Student: Which surface of this Bacillaceae thioredoxin does the antibody Fv cover?

The target sequence: MSKVMVVNESNFDEVVSSNEVAVIKFGAPWCGPCKMIAPVLDSLSTSMENVSFGDVNIDENGMLAEKFNIMSVPTILIFKNGSVAKQSLGFSPEDKLKDLISKYL

The starting design: VH: EVQLEESGPELVKPGASVKISCKASGYDFTNFAINWLRQKPGQGLEWIGWVGVDGDFPNEKFKDKATLTADTSSSIVYMHLSSLTSDDNAVYFCTRDSWFAAFSYWGEGTLLTVSS VL: DILMTQTPLSLPVSLGDQASISCRSSQSLLSENGNDLLEWYLQKPGQSPTLLIYKASNRASGVPDRFSGSGSGTDFTLKISRVEAEDLGVYYCFQPLSLLETFGAGTKLEVK

Folding the sequences together gives this model.
């Protein structure tokens, strides 16, 4: 069962601070690569127990996208202790993304 | 300014292969996938798939016909079409999304003619 | 697969007329977050297609306000309030909701 949470302005801070590491995807339902990275994140959310995973829809959360200067989709932000530690742009396969996240655990 | 520059028209024989290119400029190439579309003479548009620097997703219909790759150093995507027949006669477009929609920027199209 | 059916396939008009083009999808295009994922494109003769409308009703930048999109779920309409010569060409609807993204067959807008 996927543990990827739906994130908006009202729960963003809670999600990002629920673990030392949080992984937040900014995407859109019309975005082809976003549709393919969604199952990658679903899989990682079940295999990486100490990492919070969130999904922000840019069509509905323009202010969050602006706050983090998100200019393309998909964009993944890795948070460490509530602050952005790394950005991954565009589609990324599971192994590559898992390796990247693991650097901050 | 986003620009997508496709390679010129191709005239090939049946059974051959061809590699069509799309050179991207005016943006950070690694941030966006490129879609490929096909338009046969007098017909509508078909989505072939998308390609980015770290992955691609072909339409199942085209999995044995088209191979999509990207070269980050040159900012060029390629579509390799194999085992060509007259059924492959078409204009092929590359496209990129924007913040709002799937096909916001378009190349000029590459005319492929497979002659017997 | 989501089948996109456009009607009519050919639409002859006089310049200055209103034009109306229908697109019907075999499944709802309403995304889980409430947006209808339906796009309209115009391909003028000898040119690449260009985006007109996204999310069913939003005009792309630079598109004149005589173009309007409407509809929801499975039934969508593109209207042109006063057809100009530059509006002639083939109009396509498109859905990006599914992994297999699909176009309608097109509606050719032409002078009668």
């Amino acid at each position: 069962m996927s543990k990827v949470m739906v994130v908006n302005e009202s729960n963003f801070d809670e999600v990002v601070s629920s673990n030392e590491v949080a992984v937040i995807k900014f995407g859109a339902p019309w975005c082809g690569p976003c549709k393919m990275i969604a199952p990658v994140l679903d899989s990682l959310s079940t295999s990486m127990e100490n990492v919070s995973f969130g999904d922000v829809n840019i069509d509905e959360n323009g202010m969050l996208a602006e706050k983090f200067n998100i200019m393309s989709v998909p964009t993944i932000l890795i948070f460490k202790n509530g602050s952005v530690a790394k950005q991954s742009l565009g589609f990324s396969p599971e192994d590559k993304l898992k390796d990247l996240i693991s650097k901050y655990l | 300014e986003v620009q997508l520059e496709e390679s010129g028209p191709e005239l090939v024989k049946p059974g051959a292969s061809v590699k069509i290119s799309c050179k991207a400029s005016g943006y950070d190439f690694t941030n966006f996938a490129i879609n490929w579309l096909r338009q046969k003479p007098g017909q509508g548009l078909e989505w072939i798939g998308w390609v980015g620097v770290d992955g691609d997703f072909p339409n199942e219909k085209f999995k044995d016909k088209a191979t999509l790759t990207a070269d980050t150093s040159s900012s060029i995507v390629y579509m390799h079409l194999s085992s060509l027949t007259s059924d492959d006669n078409a204009v092929y477009f590359c496209t990129r999304d924007s913040w709002f929609a799937a096909f916001s920027y378009w190349g000029e199209g590459t005319l492929l003619t497979v002659s017997s | 697969d989501i089948l996109m059916t456009q009607t009519p396939l050919s639409l002859p008009v006089s310049l200055g007329d209103q034009a109306s083009i229908s697109c019907r999808s075999s499944q709802s295009l309403l995304s889980e977050n409430g947006n209808d994922l339906l796009e309209w494109y115009l391909q003028k003769p000898g040119q690449s297609p260009t985006l007109l409308i996204y999310k069913a009703s939003n005009r792309a930048s630079g598109v004149p306000d005589r173009f309007s999109g409407s509809g929801s779920g499975t039934d969508f309409t593109l209207k042109i309030s006063r057809v100009e010569a530059e509006d002639l060409g083939v109009y396509y609807c498109f859905q990006p909701l599914s992994l297999l993204e699909t176009f309608g067959a097109g509606t050719k807008l032409e002078v009668k």

Tutor: It covers the target's Pro29 and Trp30, the helix bearing Lys35 and Met36, and neighboring stretches around Asp59, Met71 and Phe91. Binder residues carry HC or LC for heavy or light chain, numbered sequentially along each. All structures and binding effects here are computed, with none measured experimentally.

Student: I'm tempted to drop the variant with HC Asp97 to Glu and LC Glu101 to Gly. Would I miss a better binder?

Tutor: No, drop it; predicted binding declines sharply. HC Asp97 originally rests against target Trp30, and LC Glu101 forms a salt bridge with target Lys35. The variant has no reliable pose. Losing that charge pair or crowding Trp30 could be responsible.

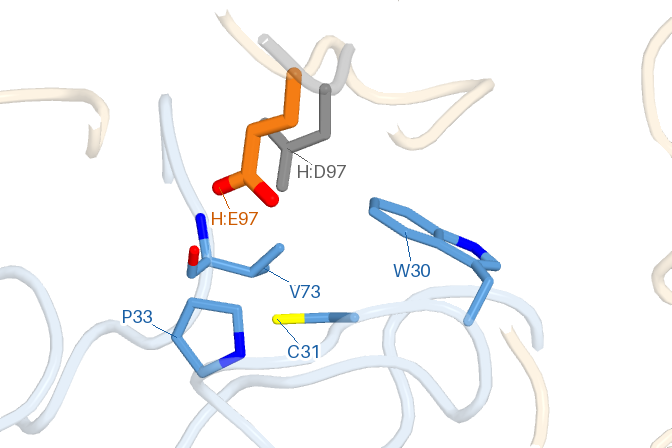
HC Asp97 to Glu, with the old side chain gray, the new one orange, and target Trp30, Cys31, Pro33 and Val73 blue. Each close-up shows one of several predicted models, with close polar atoms joined by dashes; some don't hold up in repeat predictions, and the text doesn't count them.

Student: Is the variant with HC Thr30 to Val and LC Leu100 to Thr stronger or weaker than the start?

Tutor: Stronger, by prediction, so it becomes the working design. HC Thr30 grazes target Leu89, and valine grazes Gly90 too. LC position 100 makes no lasting contact either way. These contacts don't explain the gain, and neither change can be credited alone.

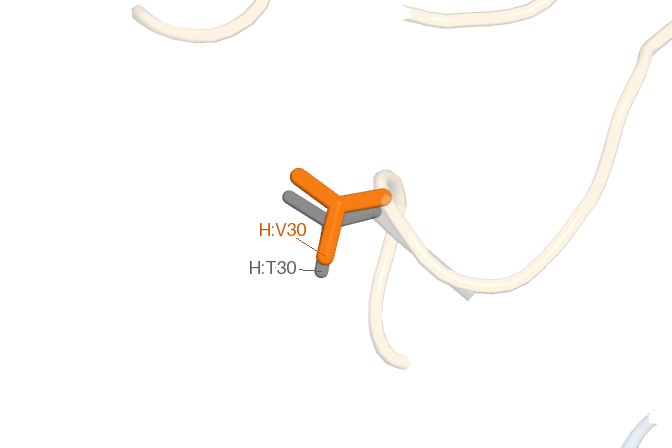
HC Thr30 to Val, with no target residue near enough to show.

Student: How does HC Asp54 to Leu with LC Leu37 to Asn look?

Tutor: Very poor; modeled binding deteriorates greatly. HC Asp54 pairs with target Lys96, while LC Leu37 lies against target Pro29 and Trp30. The variant cannot be placed confidently, perhaps because leucine cancels a salt bridge while asparagine brings a polar group to nonpolar rings.

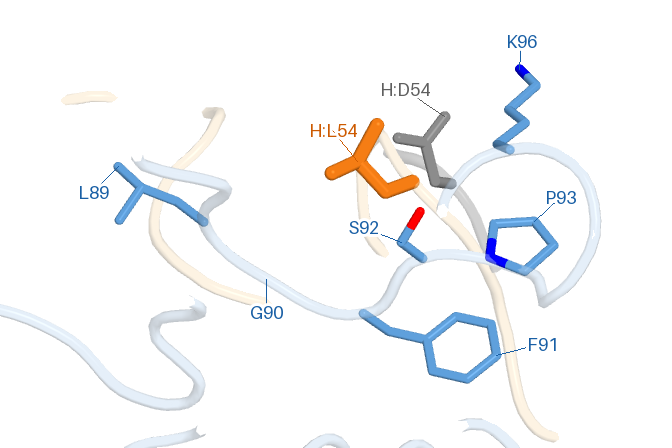
HC Asp54 to Leu, beside target Phe91, Pro93 and Lys96.

Student: True or false: HC Phe100 to Leu with LC Ser31 to Asn binds less tightly than the working design.

Tutor: True, it is predicted to bind less tightly. HC position 100 only brushes target Trp30, before and after. LC Ser31 sits against target Pro29, which asparagine hardly touches, and LC Leu37 loses its packing with Trp30. The fit around that target loop seems to loosen.

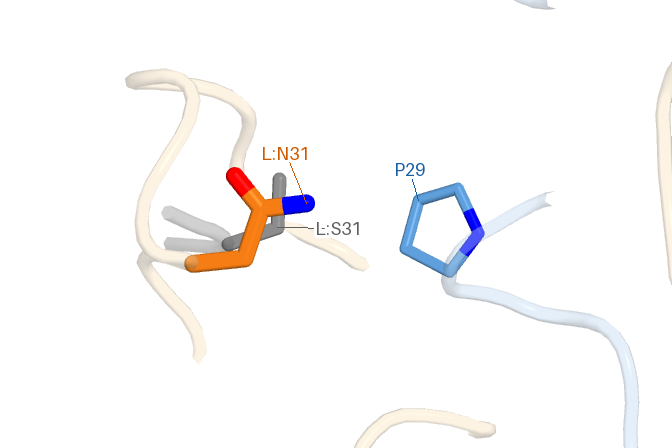
LC Ser31 to Asn, beside target Pro29.

Student: Would skipping HC Asp54 to Tyr with HC Asp97 to Phe mean missing a better binder?

Tutor: No, skip it; expected binding falls steeply. The aspartates meet target Lys96 and Trp30, respectively, and no dependable pose emerges with their replacements. Aromatic rings remove the charges and may be too bulky here.

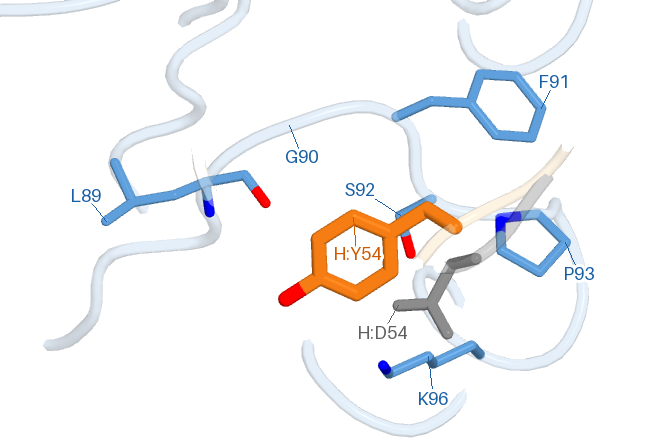
HC Asp54 to Tyr, overlaid on the earlier design's pose near target Phe91, Pro93 and Lys96.

Student: Is HC Ser98 to Ile with LC Leu97 to Ile stronger or weaker?

Tutor: Much weaker in the prediction. HC position 98 still skims target Trp30, and LC position 97 still skims target Pro29 and Lys35. Elsewhere, HC Asp54 stops packing against target Lys96. Isoleucine branches near the backbone and might distort these loops, but the contacts hardly explain so large a drop.

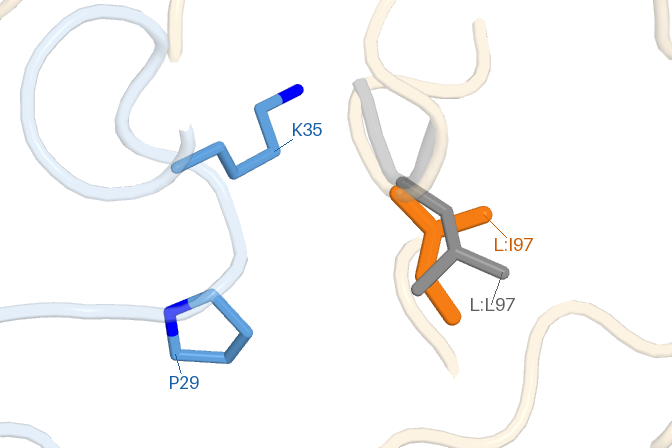
LC Leu97 to Ile, near target Pro29 and Lys35.

Student: How does HC Ser98 to Ala with LC Leu99 to Gly look?

Tutor: Poor; computed binding deteriorates severely, leaving the new contacts uncertain. HC Ser98 has only a glancing contact with target Trp30, whereas LC Leu99 leans on target Lys35 and Met36. Glycine removes that side chain and adds flexibility, though losing the serine's hydroxyl may also matter.

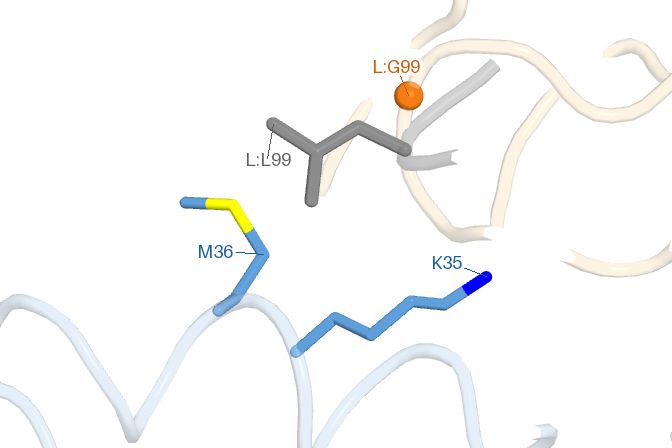
LC Leu99 to Gly, overlaid on the earlier design's pose beside target Lys35 and Met36.

Student: True or false: HC Gly55 to Arg with LC Ser98 to Asn weakens binding.

Tutor: True, and by a large predicted margin. HC Gly55 lightly touches target Phe91, and LC Ser98 makes a backbone hydrogen bond to target Lys35. The variant has no trustworthy placement. Arginine may not fit where glycine does, or asparagine may shift the bonding backbone.

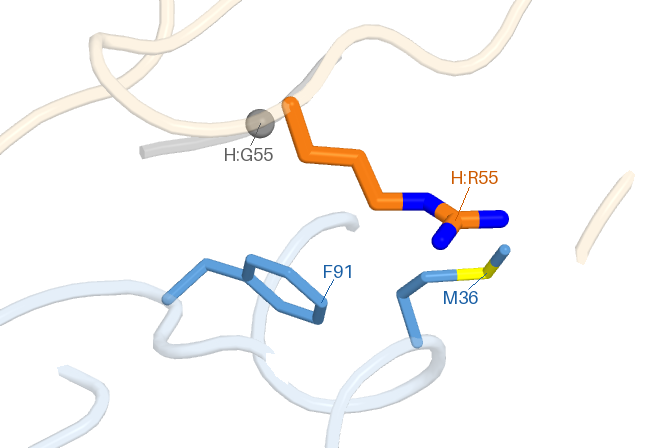
HC Gly55 to Arg, near target Met36 and Phe91.

Student: I'm tempted to leave out HC Ala33 to Gly. Would I lose a better binder?

Tutor: No, leave it out; predicted binding declines drastically. Alanine only grazes target Pro33, yet glycine yields no convincing pose. That faint contact explains little, so the methyl group may instead help hold the binder's loop in shape.

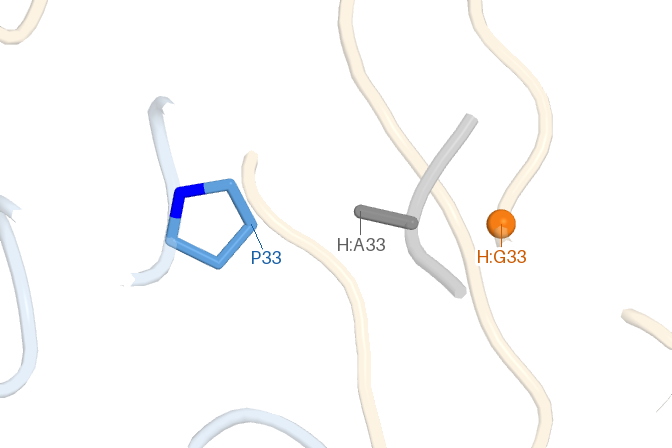
HC Ala33 to Gly, beside target Pro33.

Student: Is HC Trp99 to Gln stronger or weaker than the working design?

Tutor: Weaker, as modeled. Tryptophan nestles against target Ile58, Ala65, Ile70, Met71 and Ser72. Glutamine merely brushes target Trp30, Ile58, Asp59, Ile70 and Met71. Its polar amide is probably a poor match for this mostly hydrophobic patch.

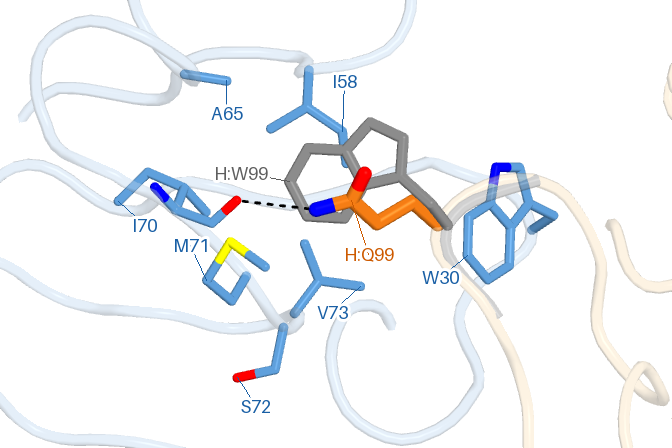
HC Trp99 to Gln, among target Ile58, Ala65, Ile70, Met71 and Ser72.

Student: How does HC Trp50 to Tyr look for binding?

Tutor: Very poor; predicted binding drops far. Tryptophan spans target Gly32, Pro33, Met36 and Phe91, while the tyrosine variant cannot be positioned reliably. Being aromatic apparently isn't enough, and this surface may need the broader double ring.

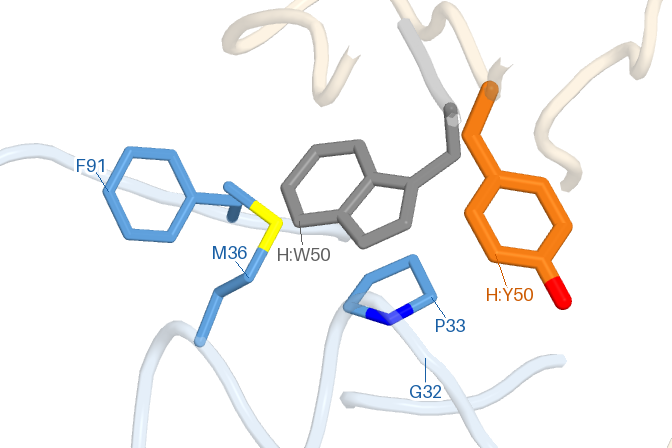
HC Trp50 to Tyr, facing target Gly32, Pro33, Met36 and Phe91.

Student: True or false: the HC Ala102 to Phe variant binds less tightly.

Tutor: True, far less tightly by prediction. Alanine just reaches target Trp30, and phenylalanine leaves the pose unresolved. A light contact need not mean spare room; the ring may crowd Trp30 or the binder's own loops.

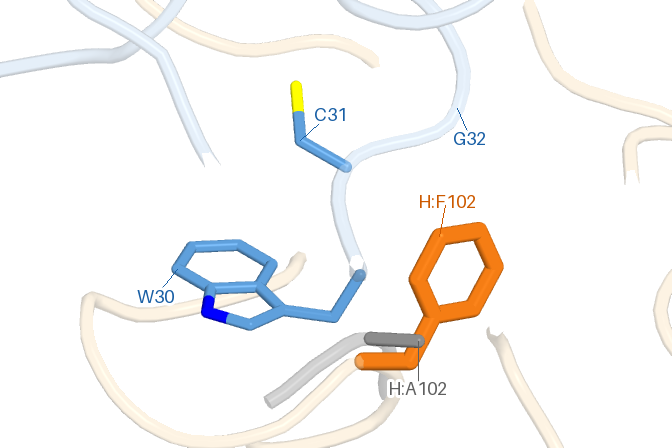
HC Ala102 to Phe, near target Trp30, Cys31 and Gly32.

Student: Would dropping HC Ala102 to Asn with LC Asn33 to Leu cost me a better binder?

Tutor: No, drop it; expected binding is much worse, with no clear pose. HC Ala102 again gives way to something larger beside target Trp30. LC Asn33 lies against target Asn57 and Glu60, polar partners that leucine cannot hydrogen bond with through its side chain. Either change could be at fault.

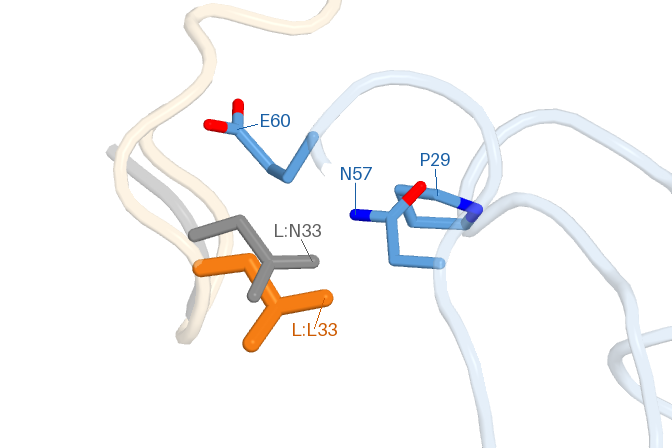
LC Asn33 to Leu, near target Pro29, Asn57 and Glu60.

Student: Is HC Trp99 to Leu stronger or weaker?

Tutor: Stronger in the prediction, and it joins the working design. Leucine keeps tryptophan's packing with target Ile58, Met71 and Ser72 but gives up Ala65 and Ile70. Elsewhere, HC Asp54 gains packing with target Pro93, while LC Leu99 loses it with target Met36. Taken with glutamine's result, this suggests that hydrophobic character matters more here than size.

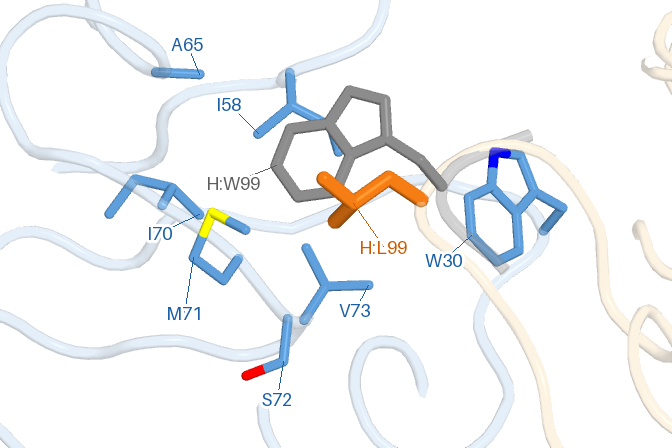
HC Trp99 to Leu, among target Ile58, Ala65, Ile70, Met71 and Ser72.

Student: How does LC Pro96 to Leu look?

Tutor: Poor; modeled binding deteriorates greatly. Leucine retains proline's contact with target Trp30 and backbone hydrogen bond to target Lys35, and LC Leu99 regains target Met36. However, LC Asn33 loses its packing and hydrogen bond with target Asn57, and LC Asn35 loses its hydrogen bond to target Glu60. Proline's rigid ring may help align the light chain for those interactions.

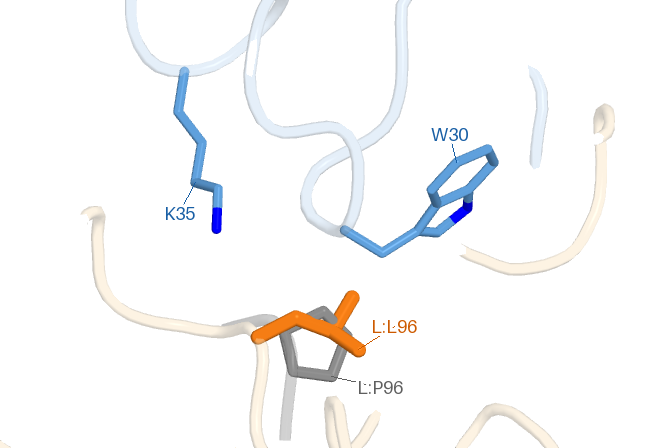
LC Pro96 to Leu, beside target Trp30 and Lys35.

Student: True or false: HC Asn31 to Ala with LC Asn33 to Asp binds less tightly than the working design.

Tutor: False; it is predicted to bind more tightly, and both changes stay. HC Ala31 rests on target Leu89, as asparagine does. LC Asp33 keeps the hydrogen bond to target Asn57 and the packing with Glu60, though it no longer packs against Asn57. It also brings negative charge near target Asp59 and Glu60, which is normally unfavorable. The contacts don't account for the gain, and neither change is isolated.

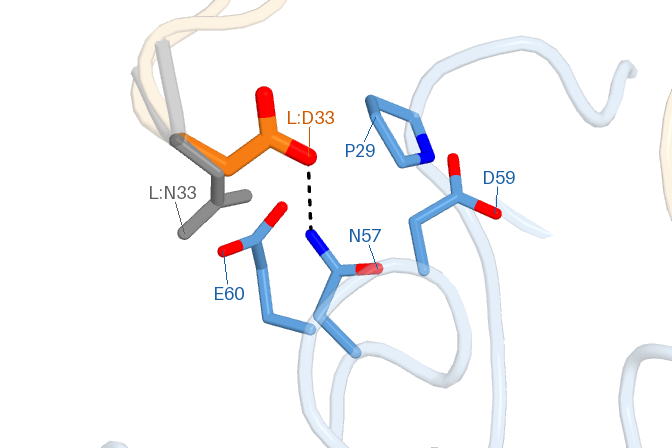
LC Asn33 to Asp, near target Pro29, Asn57, Asp59 and Glu60.

Student: Which design comes out best overall?

Tutor: That one, with predicted binding far better than the start. It carries HC Thr30 to Val, HC Asn31 to Ala, HC Trp99 to Leu, LC Asn33 to Asp and LC Leu100 to Thr.

Its sequence: VH: EVQLEESGPELVKPGASVKISCKASGYDFVAFAINWLRQKPGQGLEWIGWVGVDGDFPNEKFKDKATLTADTSSSIVYMHLSSLTSDDNAVYFCTRDSLFAAFSYWGEGTLLTVSS VL: DILMTQTPLSLPVSLGDQASISCRSSQSLLSEDGNDLLEWYLQKPGQSPTLLIYKASNRASGVPDRFSGSGSGTDFTLKISRVEAEDLGVYYCFQPLSLTETFGAGTKLEVK

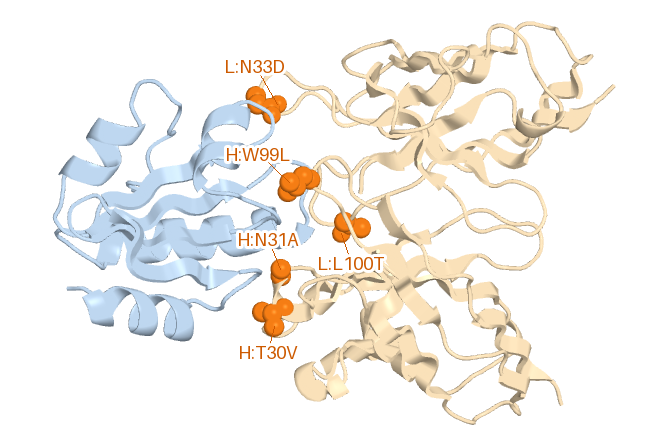
The final complex, with the target pale blue, the binder pale orange, and side chains that differ from the start as orange spheres.

Student: So what does this target want from a binder?

Tutor: The predictions favor a broad aromatic, HC Trp50, over target Pro33, Met36 and Phe91, and a compact hydrophobe, HC Leu99, against target Ile58 and Met71. Around target Trp30 they favor rigid LC Pro96 and small HC Ala102.

Paired changes give less certain support for keeping LC Leu37 and HC Asp97 against target Trp30, and the acids HC Asp54 and LC Glu101 opposite target Lys96 and Lys35. The favored design also holds Lys35 through backbone hydrogen bonds, and offers polar LC Asp33 and LC Asn35 to target Asn57 and Glu60.

The predictions argue against glycine at HC position 33, tyrosine at HC 50, glutamine at HC 99, bulk at HC 102 and leucine at LC 96. Even positions that scarcely touch this target can be costly to change.